# Fitting a minibinder to a basic helical surface

This site poses a mixed chemical problem: methionine, leucine and isoleucine side chains lie among lysines, arginines and glutamines, so a binder has to cover greasy patches while accommodating charged and polar neighbours. The target is mitochondrial Altered inheritance of mitochondria protein 41 from Pyrenophora tritici-repentis, possibly one domain of it.

Target sequence: SSTSTPENVVLPRLQADLKNAMRSKNKPALNTIRAIQAEIINASKTAKPITTDSALYSLIQKQIKSSSASIEEFRNAKREDLVEKEQAQLDVLQGYSGEIPTVGESEIDELVKSALEGLEEGKRSAGHVMGRVMSSIKGRAVDSEYVSKKIQEVVGAK

Starting 90-residue minibinder: MSRREELLREIDRLMRELRRELGPAFPYEEVAEYVRRSSLEQLEQYAESYDALVDYLKEGGSPREALALAETIFLIVNPSVDDPPRFGER

Backbone model:
């Protein structure tokens, strides 16, 4: 691996985690890891395989959003039994998410500021700033919601 | 006995156990063909994961869930296979 990208931590461990979940009969972990592995397998058949923790982070964030939406749906349907089961799986997803190093907020703030200042005044749109920021952090996991919010703050304030 | 031969024997034992527990839904013959063609790294993956799955079944794990796990393990070991063996009731 290069010195400019962090070593994979979660991705290479998933098979061992699945094995351990089977031995401990940890059903939320089994369901969650199997779902992650299914998406990794699906992606391996496309032009954008998931081969890094940064790509895995994006997948996990998408699954967190989906799981959160399901919990709300089950709660509205008064199905607290399904809420409990889904929450247990969400906890596993959030655990994996927390193990993947991301670009820190102060570094993001600096990158956004530098990107804005490096652009001509006529090209200081959210899209142009985002493009420069994402180029600077290529290969690293990032909280894209935070990045988007920060860009909107900076571009909106001028 | 070579490491490869040890793994092949162990995997066959595990697969026979899975076939006994899961019946024809576990496609023993087709998986065995892939196992015979596997690299040493793939053989280690099969052995470790199917051992854990057999333990899962012996300790009261659901056969339906075990079958899904058996398929997931195969796909983890063989991510590039376009037409994998079919796991499921026949």
């Amino acid at each position: 691996s290069s010195t400019s990208t962090p070593e994979n931590v979660v991705l290479p461990r998933l098979q061992a985690d699945l094995k351990n979940a089977m031995r401990s009969k940890n059903k939320p972990a089994l369901n969650t890891i199997r779902a992650i592995q299914a998406e990794i397998i699906n992606a391996s058949k496309t032009a954008k395989p998931i081969t890094t923790d940064s790509a895995l982070y994006s997948l996990i964030q998408k699954q967190i959003k989906s799981s959160s939406a399901s919990i709300e749906e089950f709660r509205n349907a008064k199905r607290e039994d399904l809420v409990e089961k889904e929450q247990a799986q969400l906890d596993v997803l959030q655990g994996y998410s927390g193990e993947i190093p991301t670009v820190g907020e102060s570094e993001i703030d600096e990158l956004v500021k530098s990107a804005l200042e490096g652009l001509e005044e006529g090209k200081r749109s959210a899209g142009h700033v985002m493009g420069r920021v994402m180029s600077s952090i290529k290969g690293r996991a990032v909280d894209s919601e935070y990045v988007s919010k920060k860009i909107q703050e900076v571009v909106g304030a001028k | 006995m070579s490491r490869r031969e040890e793994l092949l024997r162990e995997i066959d034992r595990l697969m026979r156990e899975l076939r006994r527990e899961l019946g024809p839904a576990f496609p023993y013959e087709e998986v065995a063909e892939y196992v015979r063609r596997s690299s040493l790294e793939q053989l280690e993956q099969y052995a470790e994961s199917y051992d854990a799955l057999v333990d899962y079944l012996k300790e009261g794990g659901s056969p339906r869930e075990a079958l899904a796990l058996a398929e997931t393990i195969f796909l983890i070991v063989n991510p590039s296979v376009d037409d994998p063996p079919r796991f499921g009731e026949r």

All structures and binding effects described here are computed predictions, not laboratory measurements. The binder meets the target through its third and fourth helices, and each step mutates the best design so far.

## Step 1: isoleucine 76 to phenylalanine

Changing isoleucine 76 to phenylalanine brings a large predicted loss. In the fourth helix, isoleucine rests against target Gln15 and Gln37. The ring may be too bulky there, but the mutant cannot be placed reliably.

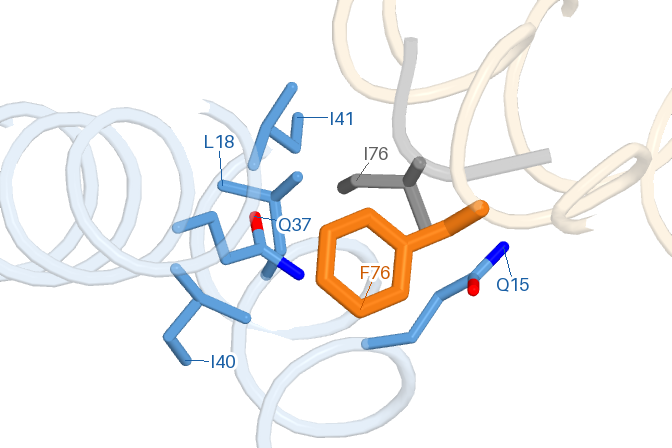
Isoleucine 76 (gray) to phenylalanine (orange), with target Gln15, Leu18, Gln37, Ile40 and Ile41 in blue. Only one of the repeated predictions is pictured each time, with dashes for its possible hydrogen bonds; the text follows the consensus of the predictions, so the two can differ.

## Step 2: aspartate 51 to glutamate

Lengthening aspartate 51 to glutamate is predicted to impair binding. The third-helix aspartate forms a salt bridge with target Arg23. Charge is conserved, so reach may matter, although the mutant's placement is uncertain.

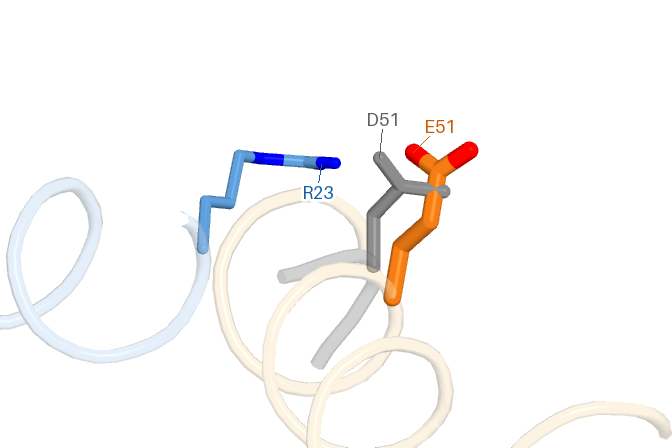
Aspartate 51 to glutamate, beside target Arg23.

## Step 3: glutamate 65 to tyrosine

On mutating glutamate 65 to tyrosine, the modelled interaction gets much weaker. Neutral tyrosine cannot keep this fourth-helix position's salt bridge to target Lys27. That plausibly explains the loss, though no dependable binding arrangement emerges.

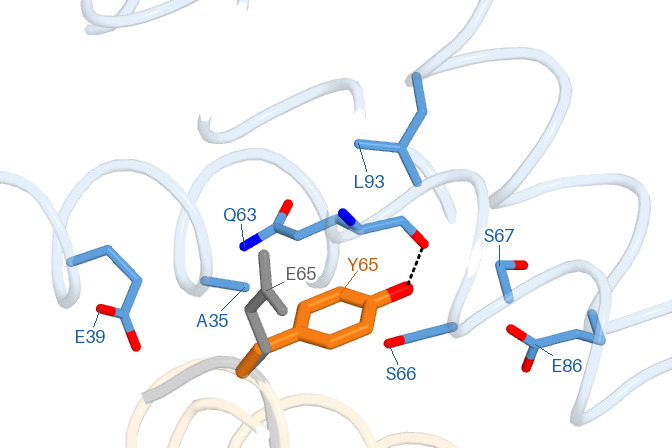
Glutamate 65 to tyrosine, with the old binder overlaid on the new pose, near target Ala35, Glu39, Gln63 and Glu86.

## Step 4: valine 81 to tryptophan

Valine 81 to tryptophan gives a predicted loss. This loop valine has no consistent partner, whereas tryptophan reaches target Asn42 and Lys45. Binder Leu75 meanwhile leaves target Ile41, perhaps offsetting the new contacts. The starting design remains the best so far.

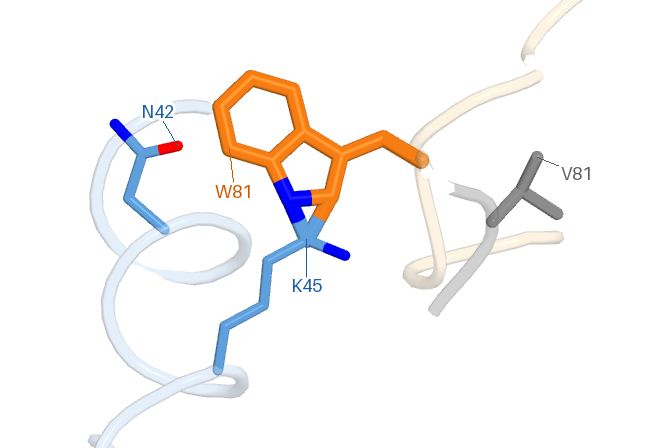
Valine 81 to tryptophan, with the old binder overlaid on the new pose, near target Asn42 and Lys45.

## Step 5: serine 49 to leucine

Serine 49 to leucine produces a large predicted gain and is carried forward. The third-helix serine hydrogen-bonds to target Gln15; leucine instead lies against Gln15 and Lys19, and binder Glu48 now engages both. Covering the carbon stems of these polar side chains probably outweighs serine's hydrogen bond.

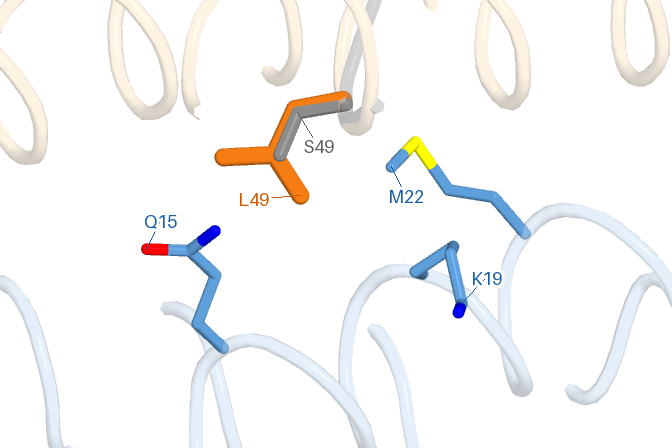
Serine 49 to leucine, with target Gln15, Lys19 and Met22.

## Step 6: alanine 52 to isoleucine

Alanine 52 to isoleucine makes the modelled interaction weaker. Either residue touches target Lys19, Met22 and Arg23 from the third helix, but with isoleucine, binder Gln45 and Glu48 lose their hydrogen bonds to target Gln15. The added bulk may shift the helix.

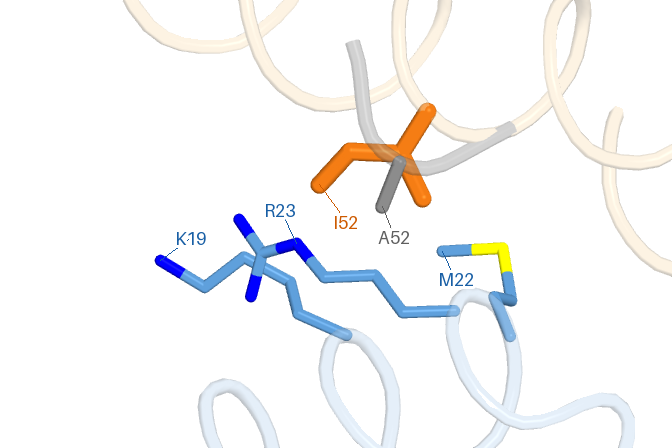
Alanine 52 to isoleucine, with target Lys19, Met22 and Arg23.

## Step 7: alanine 68 to aspartate

Alanine 68 to aspartate leaves predicted binding about the same and is not kept. The fourth-helix alanine only grazes target Arg34, while aspartate forms a salt bridge with it. The cost of stripping water from the charges may cancel their attraction.

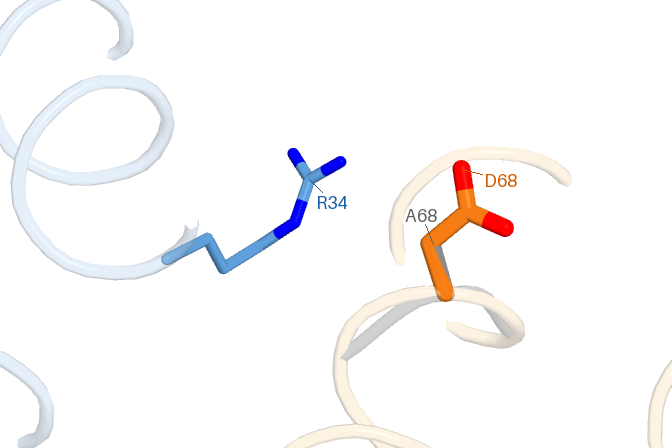
Alanine 68 to aspartate, beside target Arg34.

## Step 8: alanine 52 to tyrosine

Alanine 52 to tyrosine is predicted to impair binding. The ring retains alanine's target neighbours, Lys19, Met22 and Arg23, yet binder Gln45 and Glu48 again stop hydrogen-bonding to target Gln15. Similar behaviour from branched and aromatic residues suggests a size limit.

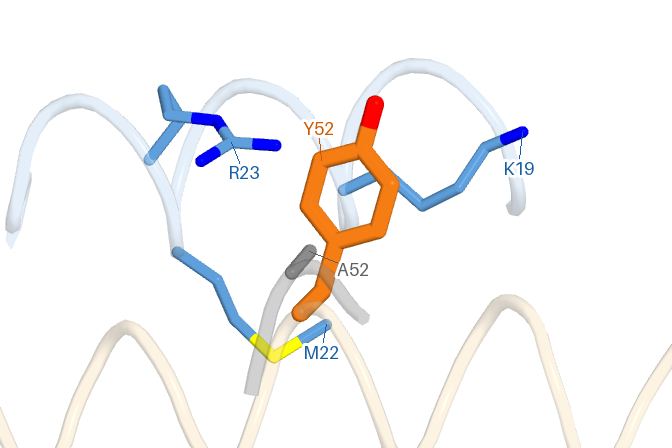
Alanine 52 to tyrosine, with target Lys19, Met22 and Arg23.

## Step 9: glutamate 59 to glycine

Glutamate 59 to glycine yields a slight predicted gain and is kept. At the third helix's end, glutamate leans on target Lys25 and shares a backbone hydrogen bond with it; glycine hardly reaches it. Binder Val81 gains a backbone hydrogen bond to target Lys45, but that also appears in steps without a gain, so the contacts leave this result unexplained.

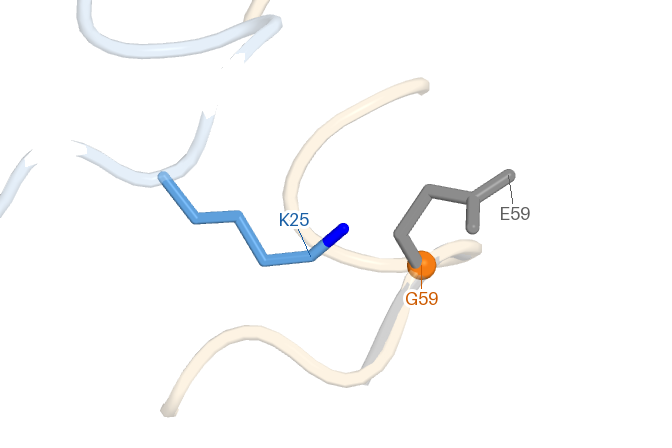
Glutamate 59 to glycine, beside target Lys25.

## Step 10: threonine 72 to leucine

With threonine 72 to leucine, the modelled interaction gets slightly stronger, and the mutation is retained. Threonine touches target Arg34 from the fourth helix, and leucine extends the contact to Gln37. The longer nonpolar side chain probably covers more of their carbon stems.

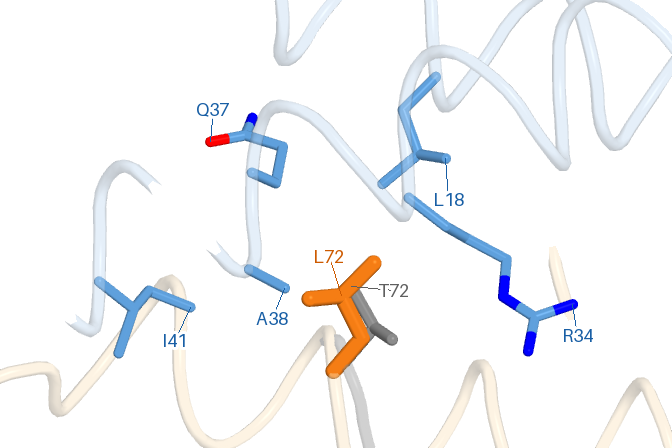
Threonine 72 to leucine, with target Leu18, Arg34, Gln37, Ala38 and Ile41.

## Step 11: leucine 49 to tyrosine

Changing leucine 49 to tyrosine causes a predicted loss. Tyrosine keeps leucine's contacts with target Gln15 and Lys19 and adds hydrogen bonding to Gln15, including its backbone. However, binder Gln45 and Glu48 lose their own hydrogen bonds to that glutamine, suggesting that the ring displaces useful neighbours.

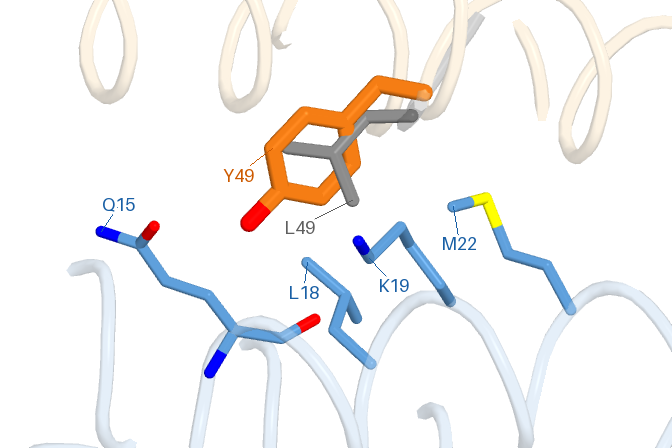
Leucine 49 to tyrosine, with target Gln15, Leu18, Lys19 and Met22.

## Step 12: leucine 69 to glutamate

Leucine 69 to glutamate makes little difference to predicted binding, so leucine stays. It meets target Met22, Leu30 and Arg34 from the fourth helix. Glutamate gives up the methionine contact but adds a salt bridge to the arginine, apparently an even trade.

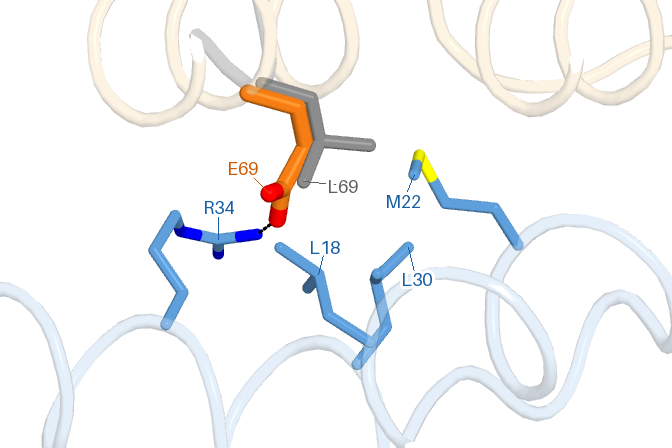
Leucine 69 to glutamate, with target Leu18, Met22, Leu30 and Arg34.

## Step 13: glycine 61 to glutamate

Glycine 61 to glutamate is predicted to be roughly neutral and is set aside. The loop glycine just brushes target Lys25; glutamate rests against it and pairs with target Lys27. Restraining a flexible loop may cost what those contacts provide.

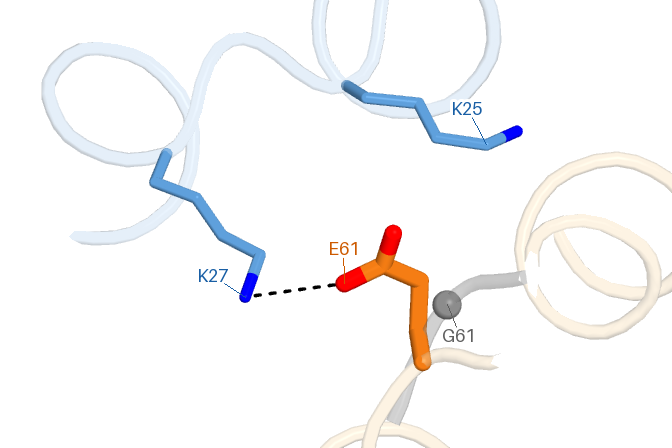
Glycine 61 to glutamate, with target Lys25 and Lys27.

## Step 14: alanine 52 to isoleucine

Alanine 52 to isoleucine, now alongside binder Gly59 and Leu72, again gives a predicted loss. Its contacts with target Lys19, Met22 and Arg23 persist, while target Gln15 loses hydrogen bonds from binder Gln45 and Glu48 and contact with Leu49. Crowding remains the likely cause.

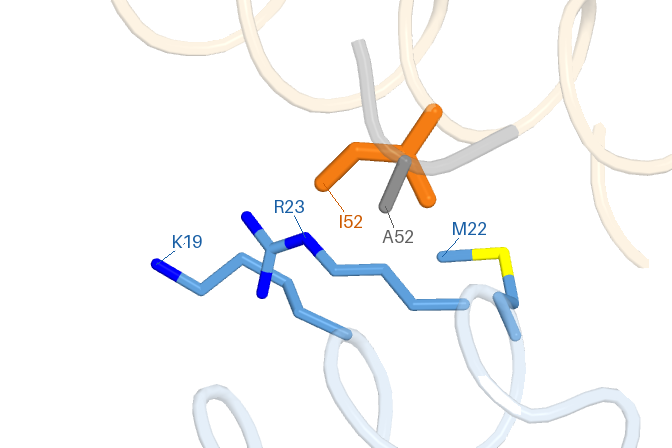
Alanine 52 to isoleucine, among target Lys19, Met22 and Arg23.

## Step 15: proline 84 to glutamate

Proline 84 to glutamate leaves the modelled interaction essentially unchanged and is not adopted. Neither residue makes lasting contact with the target from this loop, so the new charge presumably lacks a partner.

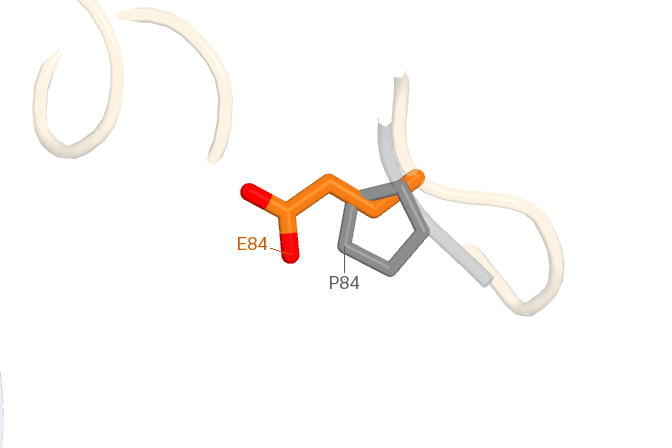
Proline 84 to glutamate, with no target residue near enough to draw.

## Step 16: leucine 75 to glutamate

After mutating leucine 75 to glutamate, predicted binding holds about level, and leucine is retained. Both residues sit against target Ile41 from the fourth helix, so glutamate's carbon stem may supply enough of the same contact.

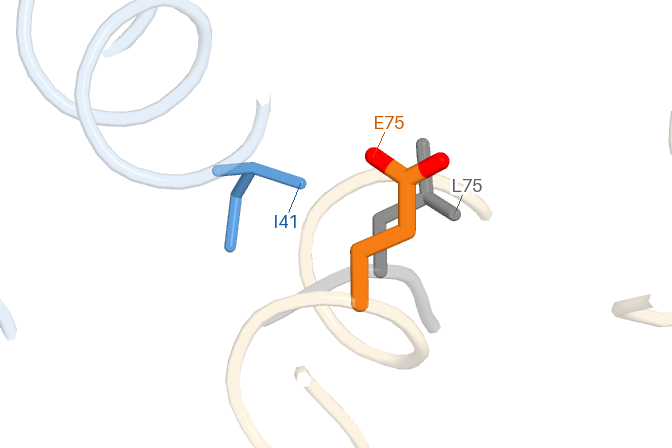
Leucine 75 to glutamate, beside target Ile41.

## The resulting design

The best design overall combines serine 49 to leucine, glutamate 59 to glycine and threonine 72 to leucine. Its interface is confidently modelled, with a large predicted gain over the start.

Final sequence: MSRREELLREIDRLMRELRRELGPAFPYEEVAEYVRRSSLEQLEQYAELYDALVDYLKGGGSPREALALAELIFLIVNPSVDDPPRFGER

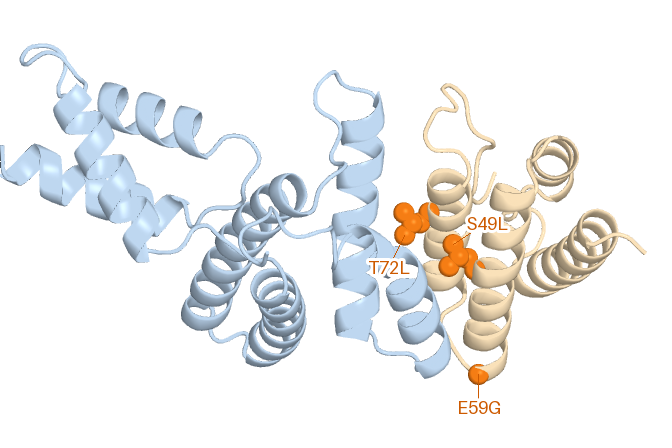
The final complex, with the target pale blue, the binder pale orange and side chains that differ from the start as orange spheres.

## What this target wants

The predictions favor medium-sized nonpolar side chains laid along the target's long polar ones. Binder Leu49, against target Gln15 and Lys19, gives the largest predicted gain, and Leu72, against target Arg34 and Gln37, adds a little. Binder Ala52, Leu53, Tyr56, Leu69 and Ile73 surround target Met22, although positions 53, 56 and 73 are untested.

They also favor keeping binder Asp51 opposite target Arg23 and binder Glu65 opposite target Lys27, and preserving the hydrogen bonds from binder Gln45 and Glu48 to target Gln15. Glycine is slightly preferred to glutamate at position 59. Despite the basic surface, added acids at binder positions 61, 68, 69, 75 and 84 bring no clear predicted benefit, even where a salt bridge forms.

The changes to avoid, on these predictions, are enlarging binder Ala52, lengthening Asp51, and introducing the aromatic residues tried at positions 49, 65, 76 and 81.